Biochemist: An asparagine on a helix, beside a stretch of strand, marks this site on a bacterial HicA family toxin from a type II toxin-antitoxin system.

The target is: MRRRHQRTLERMRAVPTPADIRWAEIASLLNALGVVLVERAGSRVQLVKGSDSIVVHKPHPSPETRRETVRDILRFIERIEG

The starting nanobody is: EVQLVESGGGLVRAGGSLRLSCAASLRGVSTRNLILGWFRQDPGKEREFVAAIPYITGGTSYPDSVKGRFTISKDNARNAVYLQMNNLKPEDTAVYYCAVLRFDISAGRFVYYWGQGTQVTVSS

Numbering runs sequentially along each chain. How are substitutions judged?

Structural biologist: Each outcome reflects how a predicted interface is rated, so structures and effects alike are computed, not measured. Every round alters the best binder so far, the incumbent, and is compared with it.

Biochemist: What does R32F+N33I do in CDR1?

Structural biologist: Predicted affinity falls sharply. Binder R32 starts near the like charge of target R2, and N33 grazes target N31. The variant has no reliable pose, and neither substitution can be blamed alone.

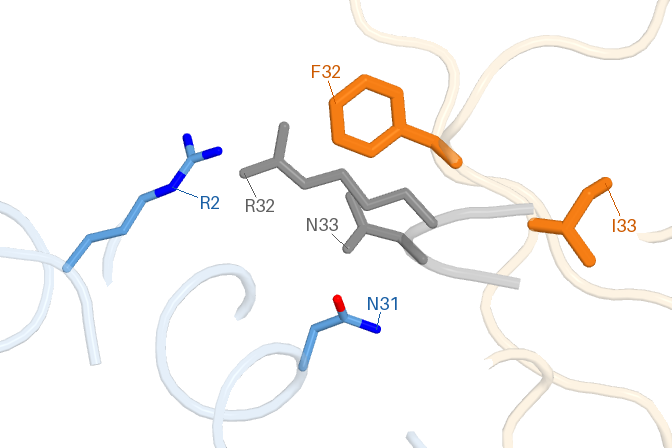
R32F+N33I overlaid on the incumbent's pose, with old side chains gray, new ones orange, and target R2 and N31 blue. The close-ups each come from a single predicted structure, whose polar contacts are dashed; the text goes by what most predictions agree on, which may be fewer bonds.

Biochemist: And F110W, in CDR3?

Structural biologist: It is a poorer predicted binder. The phenylalanine rests against target L37, while the tryptophan variant cannot be placed confidently. The bigger ring may be awkward in this version of the loop.

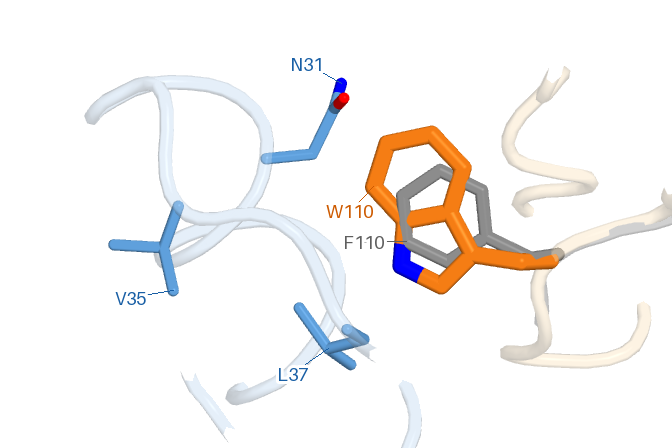
F110W with target N31, V35 and L37.

Biochemist: What about G108D, in the same loop?

Structural biologist: Predicted affinity rises, making this the incumbent. Glycine skims target W23, A24 and A27, and aspartate only A24. The gains lie elsewhere: binder N33 meets target A32, I35 meets target G34, and F103 forms a backbone hydrogen bond to target N31. Replacing flexible glycine may steady the loop.

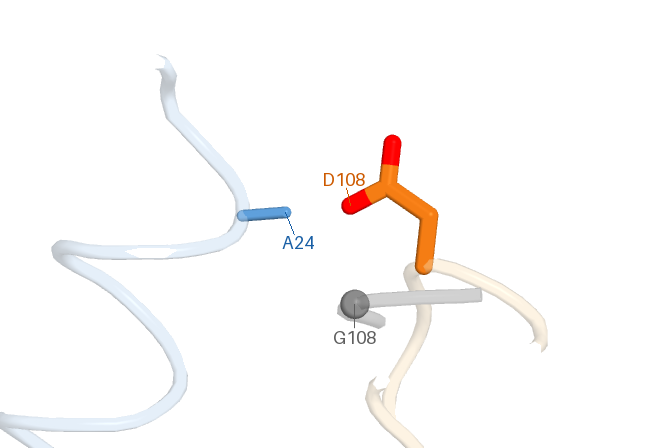
G108D beside target A24.

Biochemist: How does I35V fare in CDR1?

Structural biologist: It is a far poorer predicted binder, with no dependable pose. Isoleucine lies against target G34, and valine, one carbon smaller, may not reach a residue that offers only backbone.

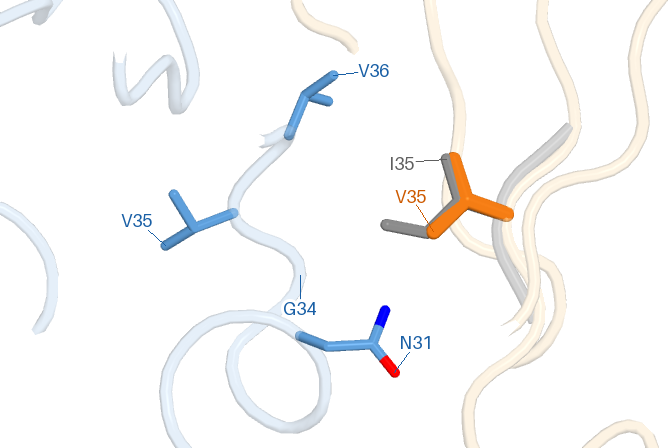
I35V overlaid near target N31, G34, V35 and V36.

Biochemist: And D108G+V111Y in CDR3?

Structural biologist: Predicted affinity falls. Binder position 111 makes no lasting contact either way, and 108 stays marginal. However, CDR1 loses its backbone hydrogen bond to target N31 and its packing against target A32 and G34. That fits an indirect role for aspartate, though the tyrosine may contribute.

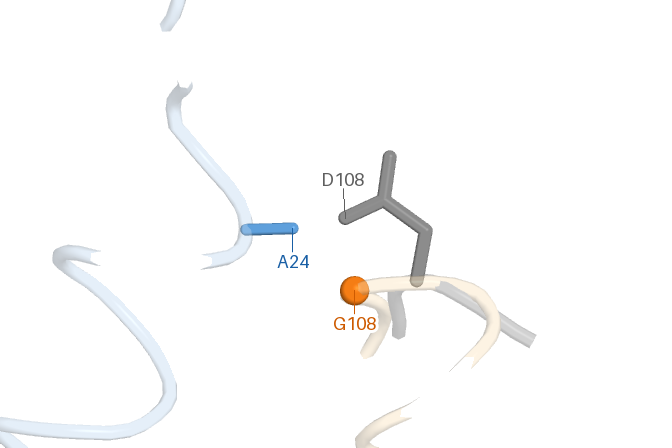
D108G beside target A24.

Biochemist: What comes of S61K+R102L, spanning CDR2 and CDR3?

Structural biologist: Predicted affinity falls steeply, and the pose becomes uncertain. Binder S61 nestles against target K49 and G50, hydrogen bonding to the latter's backbone, while R102 just brushes target N31. Lysine could crowd that spot and repel K49, but its effect isn't isolated.

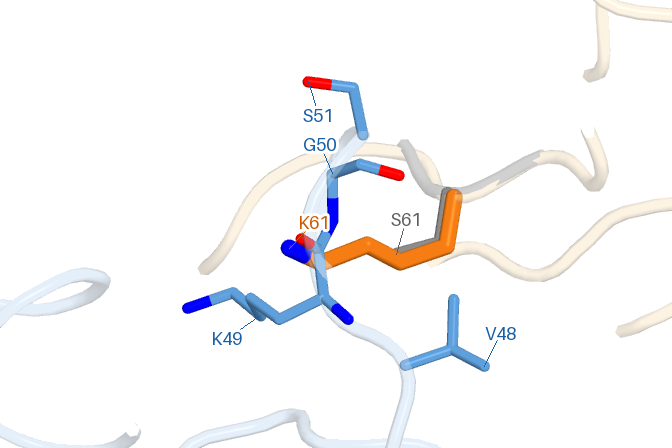
S61K overlaid near target V48, K49, G50 and S51.

Biochemist: How about S106G+F110W in CDR3?

Structural biologist: This is a better predicted binder and becomes the incumbent. Tryptophan covers target N31 and L37 as phenylalanine does, position 106 has no stable contact, and binder N33 gains packing against N31. Since F110W alone hurts the starting design, G106 or the inherited D108 may help accommodate the ring, or G106 may itself supply the gain.

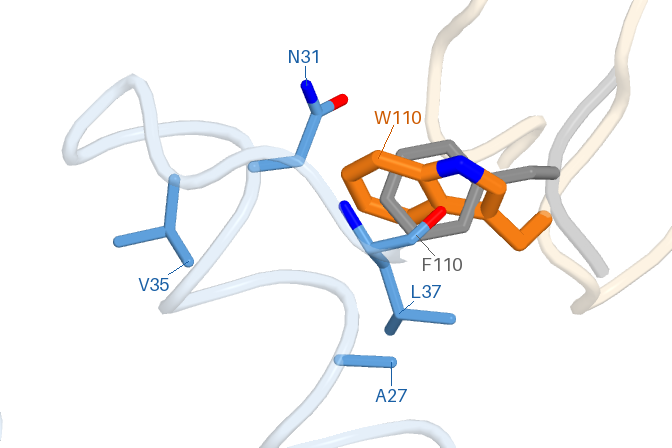
F110W with target A27, N31, V35 and L37.

Biochemist: Back in CDR1, what does N33L do?

Structural biologist: Predicted affinity falls a long way. Asparagine fits against target N31 and A32, with a backbone hydrogen bond to N31. Leucine gives no trustworthy pose despite its similar size, suggesting that polarity or shape matters.

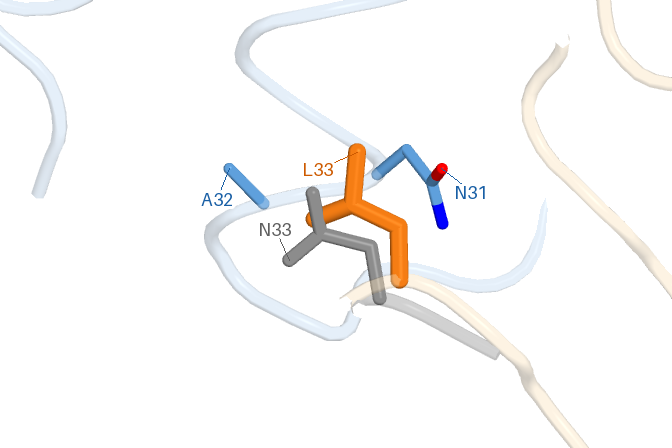
N33L overlaid near target N31 and A32.

Biochemist: And N33T+L101Q?

Structural biologist: It is a poorer predicted binder. Threonine keeps the backbone bond to target N31 but loses asparagine's packing. In CDR3, L101 hardly reaches target V36 and L37, whereas glutamine hydrogen bonds to L37's backbone. Binder R47 gains a backbone bond to target R40, but F103 loses its own to N31 and its contact with target A24. The losses apparently outweigh the gains.

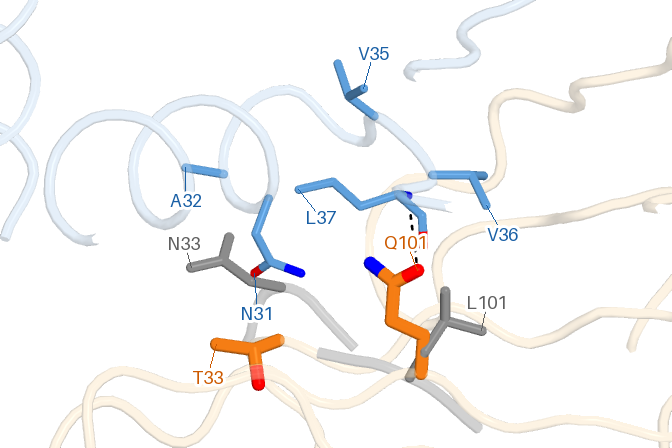
N33T+L101Q with target N31, A32, V36 and L37.

Biochemist: What about N33Y?

Structural biologist: Predicted affinity falls heavily, leaving no convincing pose. The ring is probably too bulky where asparagine meets target N31 and A32.

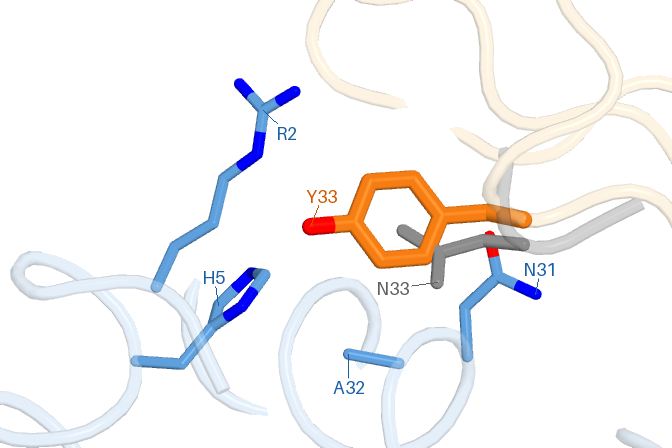
N33Y overlaid near target R2, H5, N31 and A32.

Biochemist: What happens with R102W+Y112F in CDR3?

Structural biologist: Predicted affinity is essentially unchanged, so the incumbent stays. Position 102 still only grazes target N31. Without its hydroxyl, residue 112 loses a hydrogen bond to target L37's backbone and its contact with target E39, while binder N33 packs less against N31. The contacts don't explain why this costs so little.

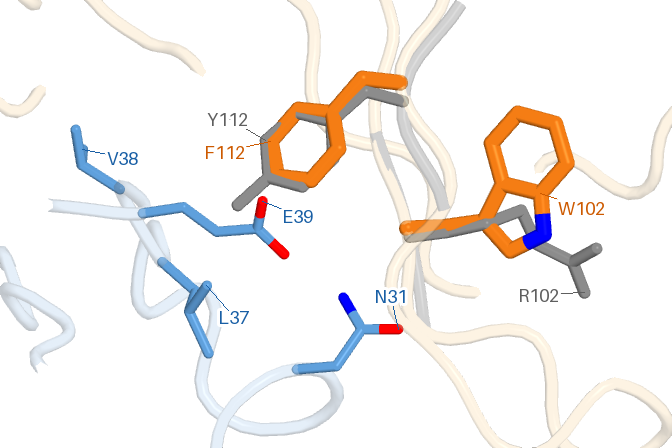
R102W+Y112F with target N31, L37, V38 and E39.

Biochemist: And F103W+D108G, also in CDR3?

Structural biologist: That is a much poorer predicted binder, without a reliable pose. Binder F103 lies across the target helix at A24, A27, S28 and N31. Tryptophan may overfill that patch, but the round also removes the helpful aspartate near A24.

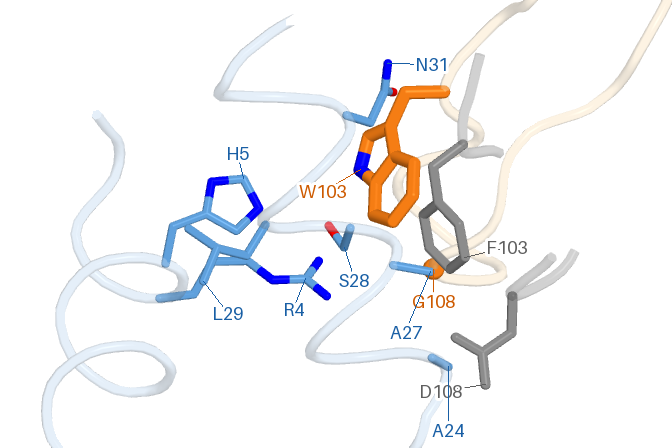
F103W+D108G overlaid near target A24, A27, S28 and N31.

Biochemist: What does F103T do on its own?

Structural biologist: Predicted affinity falls sharply, and no clear pose emerges. A small, polar threonine presumably cannot cover the stretch of helix that the ring spans.

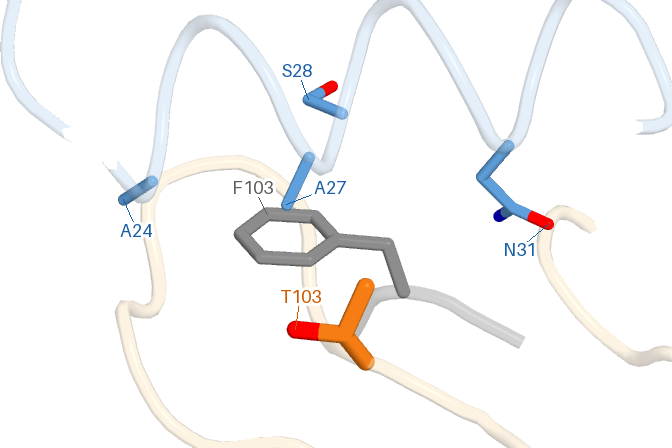
F103T with target A24, A27, S28 and N31.

Biochemist: And F103Y?

Structural biologist: It too is a far poorer predicted binder. Tyrosine retains the contacts with target A27, S28 and N31, and trades packing against A24 for a hydrogen bond to its backbone. That hardly explains so large a drop, though partly burying a hydroxyl may be costly.

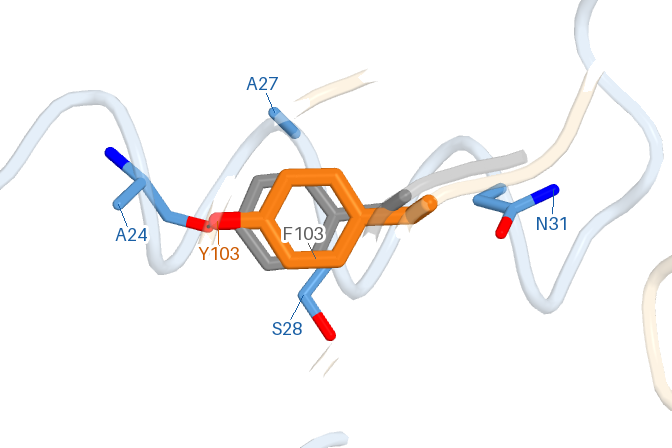
F103Y with target A24, A27, S28 and N31.

Biochemist: How does F103L compare?

Structural biologist: Predicted affinity again falls steeply, with the placement uncertain. Hydrophobicity alone seems insufficient: taken together, these variants suggest that the helix suits a flat, nonpolar ring of phenylalanine's size.

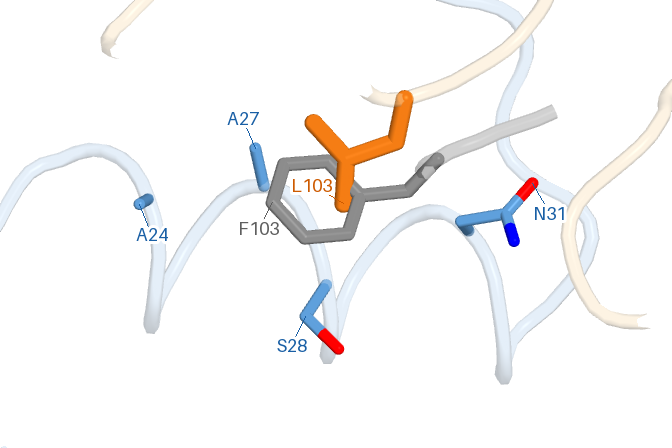
F103L with target A24, A27, S28 and N31.

Biochemist: What about P54I in CDR2?

Structural biologist: It is a much poorer predicted binder and has no credible pose. Proline scarcely touches target G34, so direct contact explains little. Its constrained backbone may hold the loop in shape.

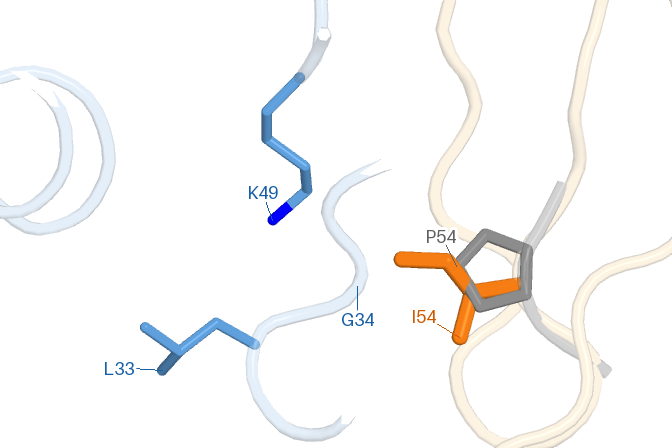
P54I overlaid near target L33, G34 and K49.

Biochemist: And R32E in CDR1?

Structural biologist: Predicted affinity rises, and this becomes the incumbent. Arginine presses against target R2, positive against positive, whereas glutamate forms a salt bridge with it. Turning repulsion into attraction is the likely reason.

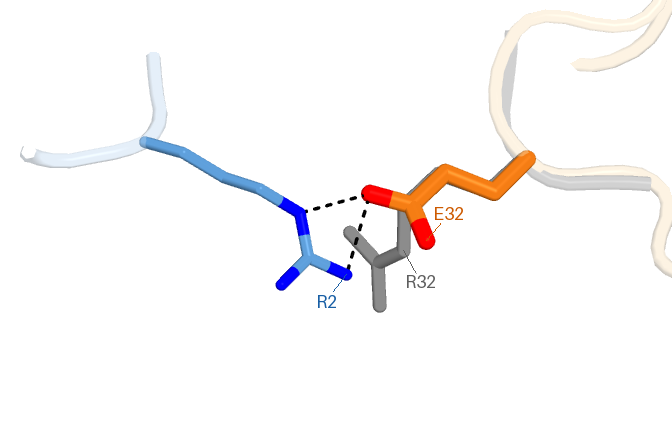
R32E beside target R2.

Biochemist: What does R102Q+I105L do in CDR3?

Structural biologist: It gives a better predicted binder, and both substitutions are kept. Glutamine, like arginine, only brushes target N31. Isoleucine skims target R4 and S28, while leucine settles against R4, and binder W110 gains a hydrogen bond to target A27's backbone. Leucine's shape or less positive charge near the target's arginines could help, but the two aren't separated.

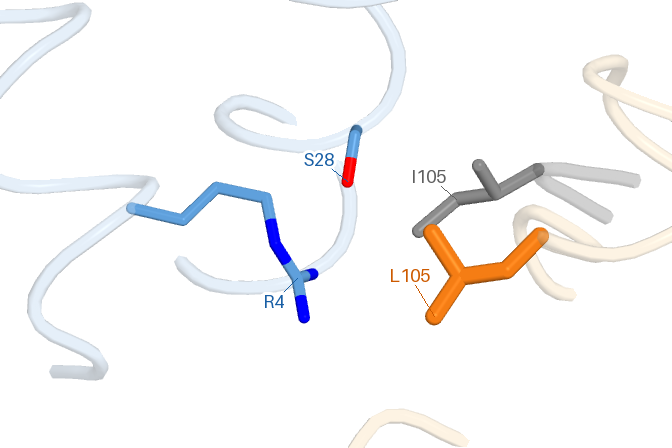
I105L with target R4 and S28.

Biochemist: Which design comes out best overall?

Structural biologist: The one carrying R32E+R102Q+I105L+S106G+G108D+F110W. It is a far better predicted binder than the start, with a confidently modelled interface.

Its sequence is: EVQLVESGGGLVRAGGSLRLSCAASLRGVSTENLILGWFRQDPGKEREFVAAIPYITGGTSYPDSVKGRFTISKDNARNAVYLQMNNLKPEDTAVYYCAVLQFDLGADRWVYYWGQGTQVTVSS

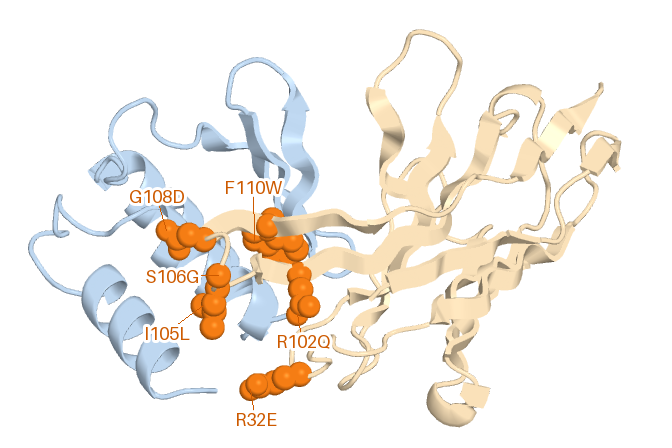
The whole final complex, with the target pale blue, the binder pale orange, and side chains that differ from the start as orange spheres.

Biochemist: So what does this target want from a binder?

Structural biologist: Along the target helix, the predictions favor phenylalanine at binder position 103 and a compact, polar asparagine at 33, both engaging target N31. They favor glutamate at 32 opposite target R2, isoleucine at 35 over target G34, and an aromatic ring at 110 against target L37. Tryptophan is accepted there alongside G106 and D108, and L105 is favored together with Q102.

Around the target's strands, binder F39 and F49 supply hydrophobic packing, while S61 and Y62 hydrogen bond to target G50, though none of these is varied alone. Binder P54 and D108 seem worth keeping for loop shape despite their light contacts.

The predictions argue against positive charge facing target R2, bulky or greasy residues at 33, a shorter side chain at 35, and even a conservative replacement of F103.